Changes to a minibinder against a bacterial four helix bundle protein

The target was a four helix bundle protein from bacteria.

Target sequence: MTTFTKFEEIEAWKSAEKIVVKIYAILKLSSASKDWAFRDQIQRAAVSIMCNIAEGFESRSDRTFYDMLRRSKGSCGEVRTLLYISQQVGYINPKDYNEIRTLCITCSSQLSNLMAHLERTREEISSRRKWGSAKN

Starting minibinder sequence: SRRRDRRRLRRLRRKMEYLYRKAKKTNSLKKVVKYLKKFLRAFREFQEVAKETGGGEEEILSLSKMLRFLVRILQGLMDDDDDD

Modelled complex:
Amino acid sequence: MTTFTKFEEIEAWKSAEKIVVKIYAILKLSSASKDWAFRDQIQRAAVSIMCNIAEGFESRSDRTFYDMLRRSKGSCGEVRTLLYISQQVGYINPKDYNEIRTLCITCSSQLSNLMAHLERTREEISSRRKWGSAKN
Amino acid sequence: SRRRDRRRLRRLRRKMEYLYRKAKKTNSLKKVVKYLKKFLRAFREFQEVAKETGGGEEEILSLSKMLRFLVRILQGLMDDDDDD
């Protein structure tokens, strides 16, 4: 069982941080700089990846952590979707699009792996309780 | 000019509402992308005109909610393709 002492150690959180930094840097210099509503949406979506991981970790509940990781995975998809549209309307170039898209896919995979770990642990604990409850 | 700007904002809002309705009624990835691109272009112009008139902040928040919903629609269609 992998034990983290703080959420900054989680690989998905580190990946999310890179996504946030790159999105803020790119959109600051982009033709999107004056499209504040669009910029706000993609920046908020990116930050939500980080915040949902951290909030879930700090909850002290594996069920809550799993649910928050699922929300983070949804935010990864939202960022990928907004990046796709950003390229279509000329806000970012193909190199930046592909680079951040790859980070989003990596982050989503890391989230899925952690969610799968939590699910296996929950099932293992549930099986032990059923067996333990039958004890004399 | 102010009167012209208000008419322009109304036209842009109506266009975005139309594109929103069209995007909600289709399950075609290609069509949703098309409508969303047109929505974004109209919304960018809306924001520029509204800034020049000093108004429209509440309307921009409402349109931003529509944009967020359209992005969720597109995301769902892209996720469905990944499941196959």

All structures, and all judgments of whether binding rose, fell or held, were computed rather than measured.

Q75E changed a glutamine on the binder's third helix that hydrogen-bonded to the backbone of target G74 and lay against G77, E78 and T81. The variant was predicted to perform like the starting design, which remained the working design. The glutamate kept G77 and T81 but lost the hydrogen bond and E78, while binder Q47 gained side-chain contact with target W36. The lost bond may have been worth little, or the gain may have offset it.

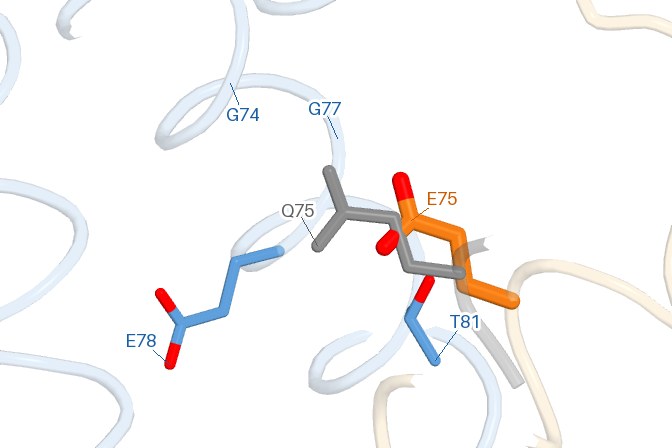
Q75E beside target G74, G77, E78 and T81, with the old side chain in gray, the new one in orange and target residues in blue. Each close-up shows one of several predicted models, with close polar atoms joined by dashes; some don't hold up in repeat predictions, and the text doesn't count them.

Q47L+L67M altered both the second and third helices. Binder Q47 had touched target A37 and hydrogen-bonded to D35 and the backbone of W36 and A37, while binder L67 had rested on target Q41. The pair was scored as strongly reducing predicted affinity and was dropped. The variant could not be placed reliably on the target. A leucine side chain cannot form glutamine's hydrogen bonds, a plausible cause, although the methionine may have contributed.

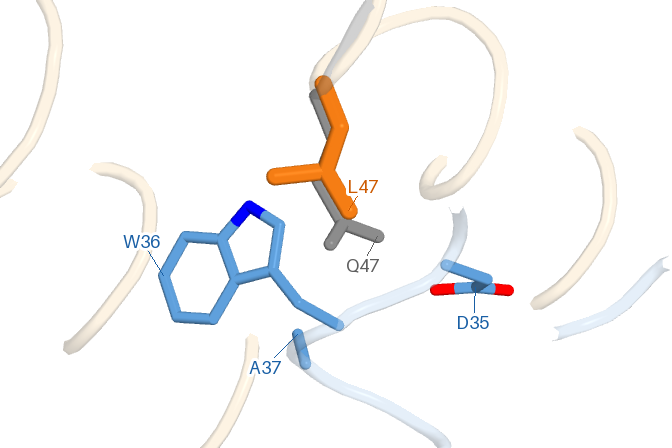
Q47L near target D35, W36 and A37, with the variant laid onto the earlier design's pose.

K37S+S64R replaced a second-helix lysine that lay across target Q88 and V89, and a third-helix serine that only grazed target A37 and Q41. Predicted binding went down, and neither change was kept. No dependable pose emerged. Serine may have been too short to cover what the lysine had, or arginine too large for its site.

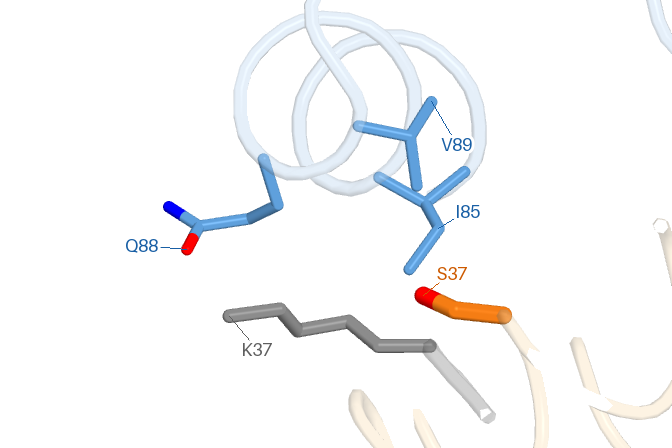
K37S with target I85, Q88 and V89.

V71A shortened a third-helix valine that sat against target T81 and L82. Following this change, modelled binding was reduced, so the valine stayed. The binder's position became uncertain, but alanine probably left too little nonpolar surface to fill the space.

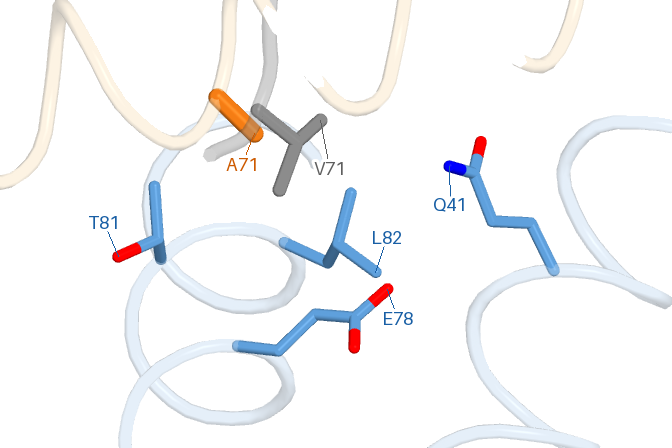
V71A with target Q41, E78, T81 and L82.

V71K put a long, charged side chain in place of the same valine, over target T81 and L82. It was predicted to be unfavorable for binding and was set aside. Again the pose was unreliable. Together with the alanine result, this suggested a site suited to a nonpolar side chain with some bulk, where a charge would be costly to bury.

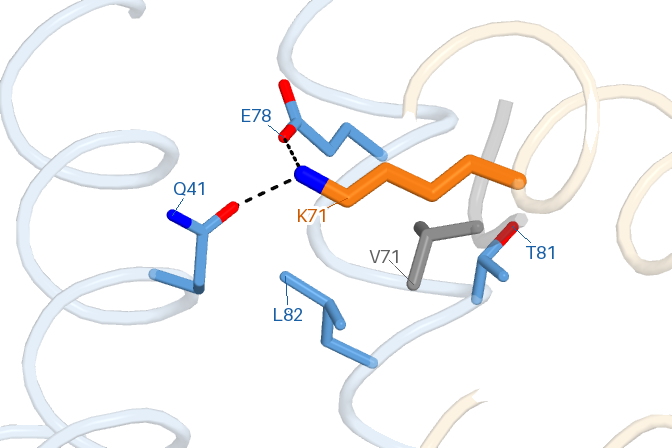
V71K with target Q41, E78, T81 and L82.

R44K exchanged a second-helix arginine that leaned on target D35 and hydrogen-bonded to Y91. The variant was predicted to outperform the working design and took its place. Lysine kept the D35 contact without the bond to Y91, and binder L67 lost contact with target Q41. These losses did not explain the gain, though a slimmer positive side chain may have fitted better beside the target's loops.

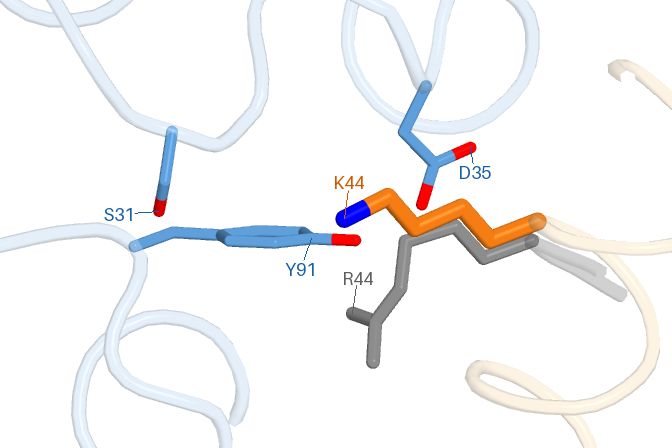
R44K with target S31, D35 and Y91.

E48D shortened a second-helix glutamate that just brushed target K34. The change was computed to be affinity-neutral and was not adopted. Aspartate had no lasting contact with the target. Elsewhere, binder S64 gained a backbone hydrogen bond to target Q41, and binder L67 touched Q41 again. Position 48 seemed too peripheral for this trim to matter.

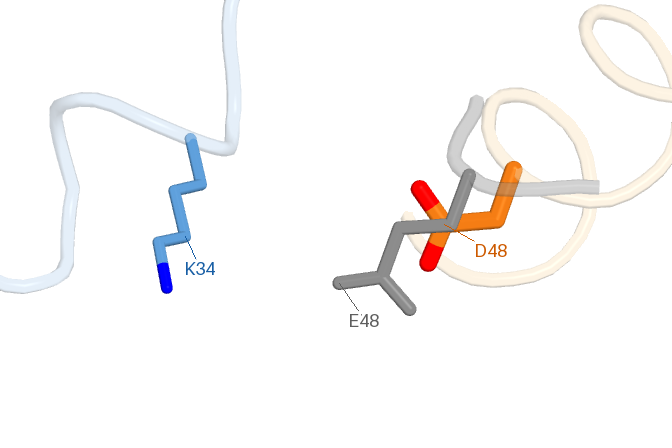
E48D beside target K34.

L40V changed a second-helix leucine that lay against target F38 and I85. Predicted binding went up, and V40 joined K44 in the working design. The valine kept F38, gave up I85 and met V89 and Y91. A shorter, branched side chain may have let the helix settle more snugly on this hydrophobic patch.

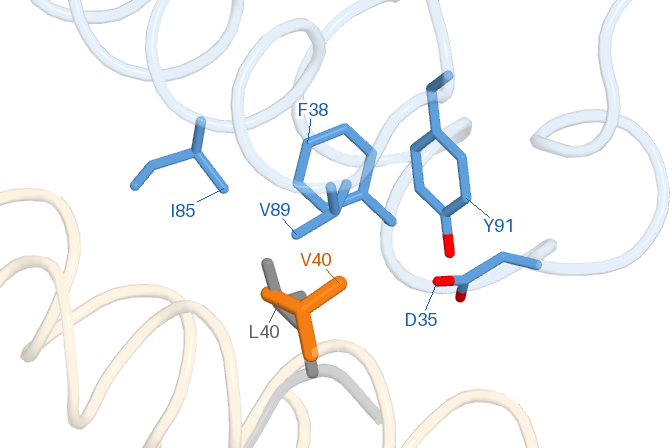
L40V with target D35, F38, I85, V89 and Y91.

L67F enlarged a third-helix leucine that by this stage rested on target F38. With this change, modelled binding was enhanced, and F67 was carried forward. The ring retained F38 and also reached Q41 and L82. It probably filled space between the target's helices that leucine had left open, with an aromatic partner in F38.

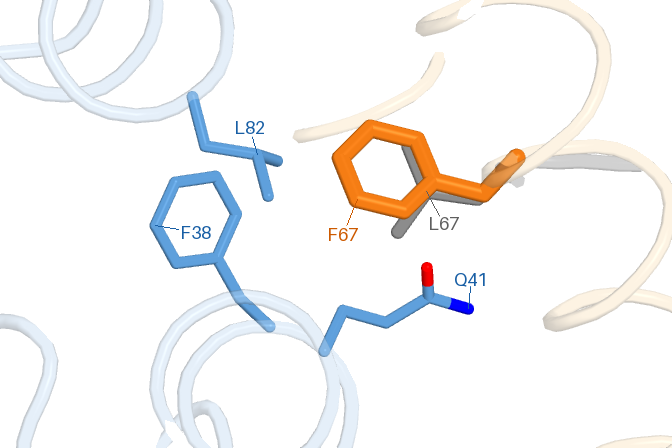
L67F with target F38, Q41 and L82.

L74K replaced a third-helix leucine in contact with target T81 and I85. The change was predicted to be highly unfavorable for binding and was discarded. The complex could not be modelled with confidence. As at binder position 71, lysine probably brought a charge onto a largely nonpolar surface, where nothing made up for the water it had to shed.

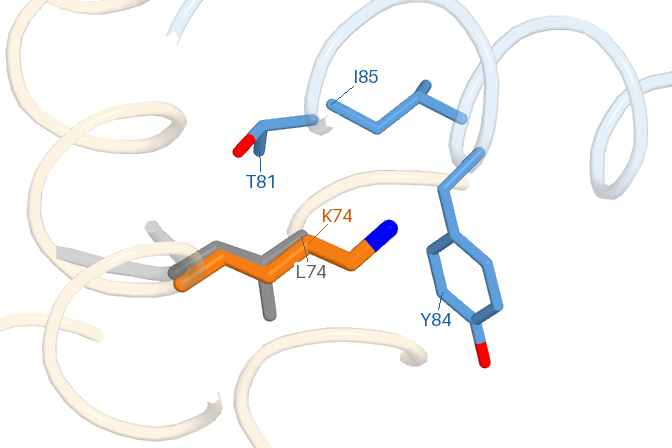
L74K near target T81, Y84 and I85, with the variant laid onto the earlier design's pose.

S64K+M66L changed nearby residues on the third helix. Binder S64 had a backbone hydrogen bond to target Q41, and M66 had no regular contact with the target. The variant was predicted to fall far short of the working design and was not kept. Its placement was uncertain. Both variants with a long, positive residue at 64 had now fared poorly, hinting at limited room there, but each had carried another change.

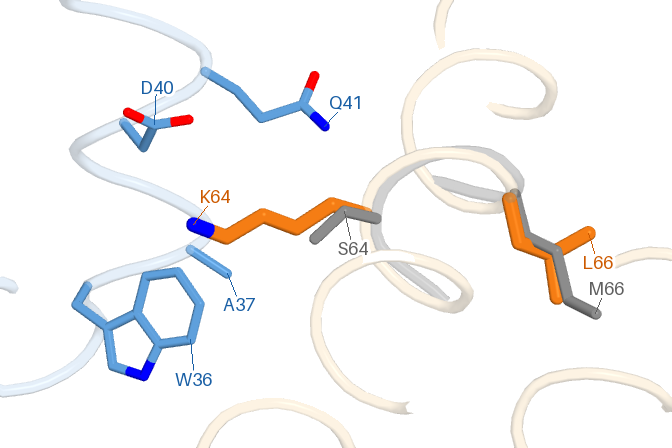
S64K+M66L near target W36, A37, D40 and Q41, with the variant laid onto the earlier design's pose.

I60A+F67Y shrank a third-helix isoleucine that lay on target W36 and added a hydroxyl to the ring that met target F38, Q41 and L82. The pair was judged to lower predicted affinity sharply and was dropped. Alanine hardly reached W36, tyrosine kept F38 and Q41 but traded L82 for A37, and binder V40 lost target Y91. Uncovering the tryptophan and displacing the ring could each have been costly.

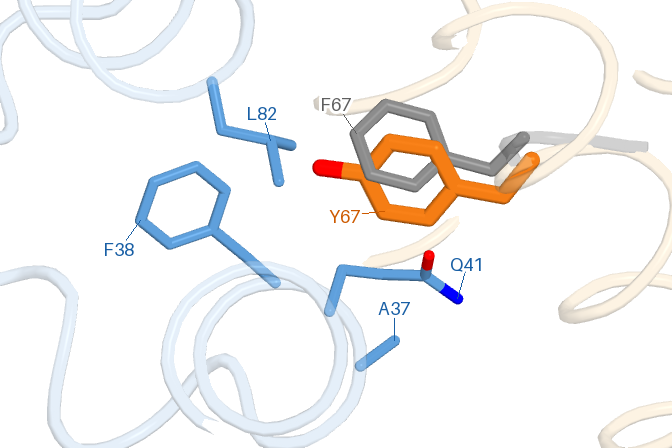
F67Y with target A37, F38, Q41 and L82.

R41T replaced a second-helix arginine that only skimmed target Q88 and V89. Predicted binding stayed put, and the working design kept its arginine. Threonine made no persistent contact with the target, so the arginine's glancing touch had apparently added little.

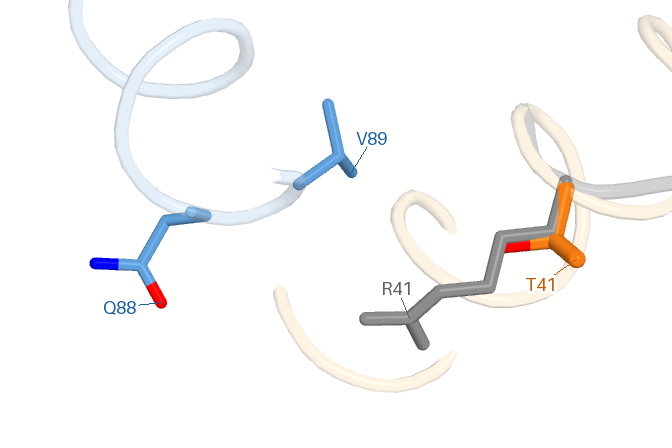
R41T with target Q88 and V89.

L29F+K51H changed residues at opposite ends of the second helix, neither of which had been in regular contact with the target. After these changes, computed binding was enhanced, and both entered the working design. Binder F29 lay against target Y84, and binder H51 against target W36. Each set a ring against an aromatic residue at the rim, which probably widened the interface, though their separate shares were unknown.

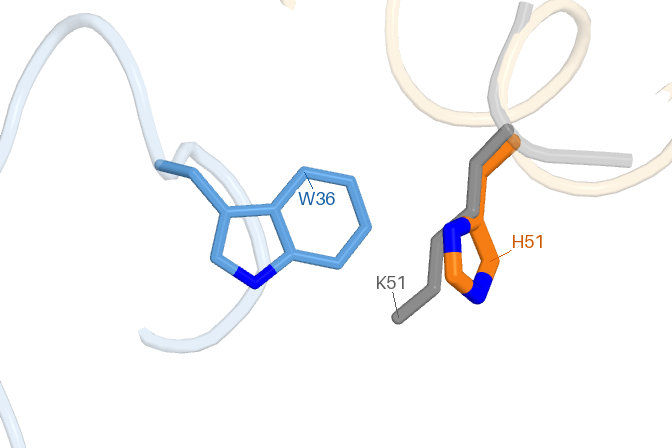
K51H beside target W36.

R13K swapped one positive residue for another on the first helix, where the arginine had made no sustained contact with the target. It was predicted to be neutral for binding and was not taken up. Lysine made none either, consistent with a conservative change away from the interface.

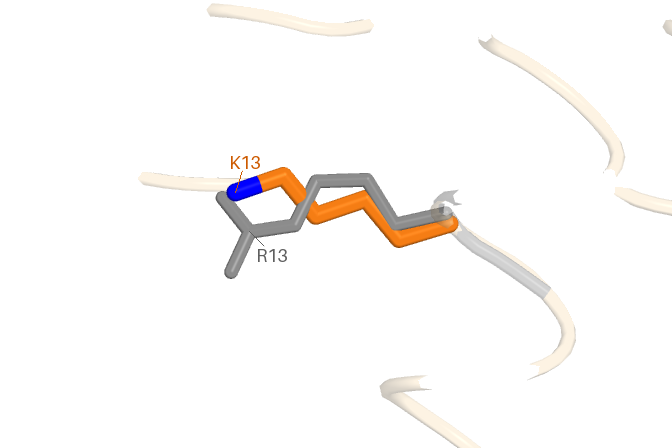
R13K, with no target residue close enough to be drawn.

D5S+L36I changed a first-helix aspartate that did not engage the target and a second-helix leucine that rested on target I85. The variant was predicted to outperform the working design and replaced it. Binder S5 stayed clear of the target, I36 kept target I85, and V40 lost target F38. The contacts offered no clear explanation. Isoleucine may have fitted I85 better, but an indirect effect of the serine could not be excluded.

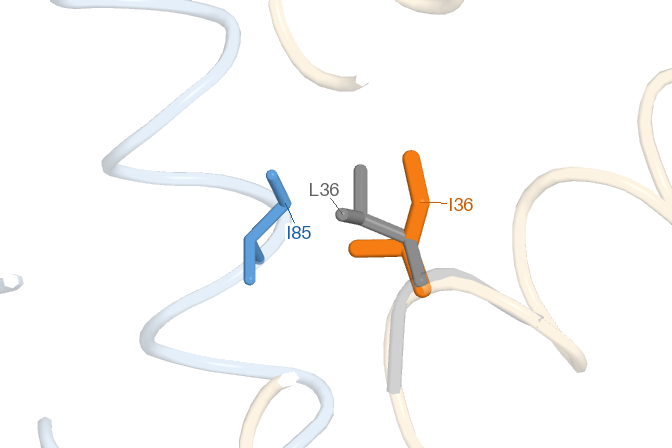
L36I beside target I85.

V33Q put a longer, polar residue in place of a second-helix valine that sat against target Y84 and Q88. The change was computed to be affinity-reducing and was left out. The binder took a different pose, with Q33 hydrogen-bonding to the backbone of target F57 and touching E58. The small nonpolar valine had probably helped to hold the original arrangement.

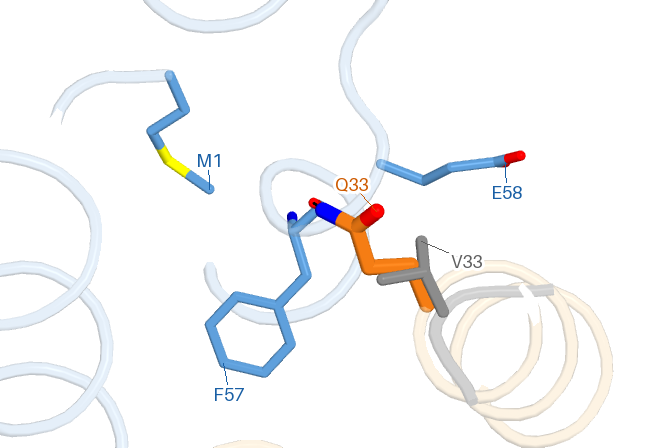
V33Q with target M1, F57 and E58, with the old binder laid onto the new pose.

R41K+Q47N made conservative changes on the second helix. Binder R41 had grazed target Q88 and V89, while Q47 had touched target A37 and hydrogen-bonded to D35 and the backbone of W36 and A37. Predicted binding went down, and the pair was not kept. K41 had no lasting target contact, and N47 lay on W36 without the hydrogen bonds. Binder K44 lost a hydrogen bond to the backbone of target S31, while binder S64 gained a backbone hydrogen bond to target Q41. Since position 41 had tolerated threonine, the likelier cause was asparagine's shorter reach, although it was not tested alone.

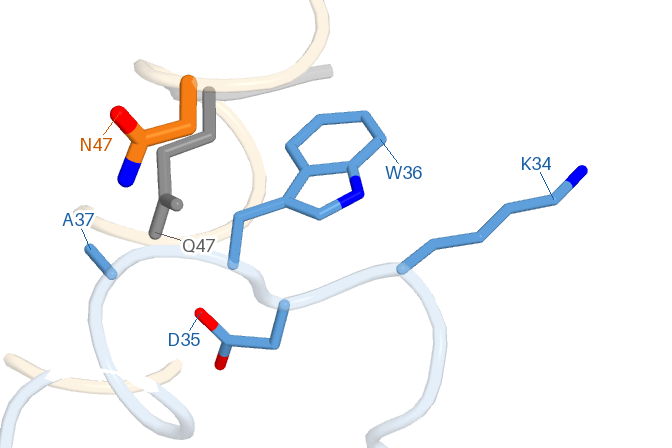
Q47N with target K34, D35, W36 and A37.

F67Y+D83L combined tyrosine at the binder position touching target F38, Q41 and L82 with a change to a tail aspartate that had no regular target contact. Following these changes, modelled binding was reduced, and the working design stood. Y67 kept the same partners and L83 gained none, so the contacts did not account for the decline. Both variants containing Y67 had done worse, which suggested that a hydroxyl was unwelcome there, but neither isolated it.

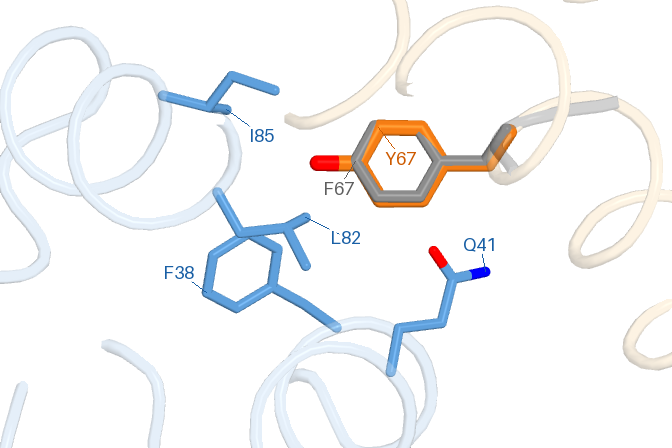
F67Y with target F38, Q41, L82 and I85.

The best design overall carried D5S+L29F+L36I+L40V+R44K+K51H+L67F. It was predicted to bind far better than the starting design, and its interface was modelled with confidence.

Final sequence: SRRRSRRRLRRLRRKMEYLYRKAKKTNSFKKVVKYIKKFVRAFKEFQEVAHETGGGEEEILSLSKMFRFLVRILQGLMDDDDDD

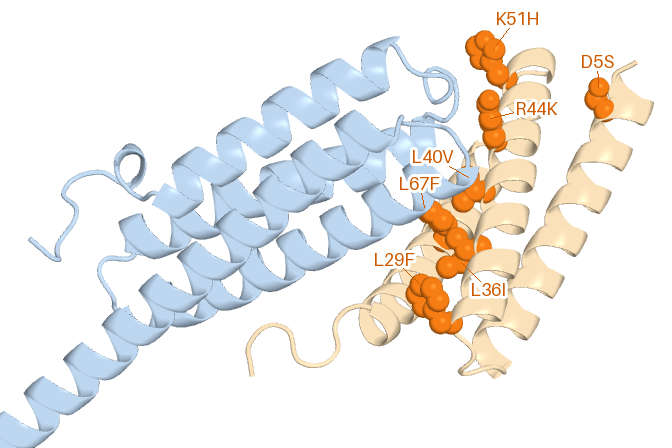
The whole final complex, with the target in pale blue, the binder in pale orange and side chains that differ from the start as orange spheres.

The predictions favored a binder whose second and third helices covered the target's largely nonpolar surface at F38, T81, L82, Y84, I85 and V89. On the third helix, this meant phenylalanine at 67 against target F38, Q41 and L82, valine at 71 against T81 and L82, and leucine at 74 against T81 and I85. On the second, it meant compact, branched residues at 33 and 40, with isoleucine at 36 supported only as part of a pair. Rings at binder positions 29 and 51 were also favored as a pair, though only the contact of F29 with target Y84 persisted in the final model.

At the polar edge, the predictions favored glutamine at binder position 47, long enough to hydrogen-bond to target D35 and the backbone of W36 and A37. They preferred lysine to arginine at 44, where it finally lay on target D35 and bonded to the backbone of S31. Binder F43, R68, M78 and D82 also met the target, the last through a salt bridge to R80, but were never varied. Binder positions 13, 41, 48 and 75 tolerated the single changes tried.

The predictions argued most directly against lysine at binder positions 71 and 74, alanine at 71 and glutamine at 33. On the weaker evidence of paired changes, they also discouraged shortening K37 or I60, replacing Q47, placing a long, positive side chain at 64 and adding a hydroxyl to F67.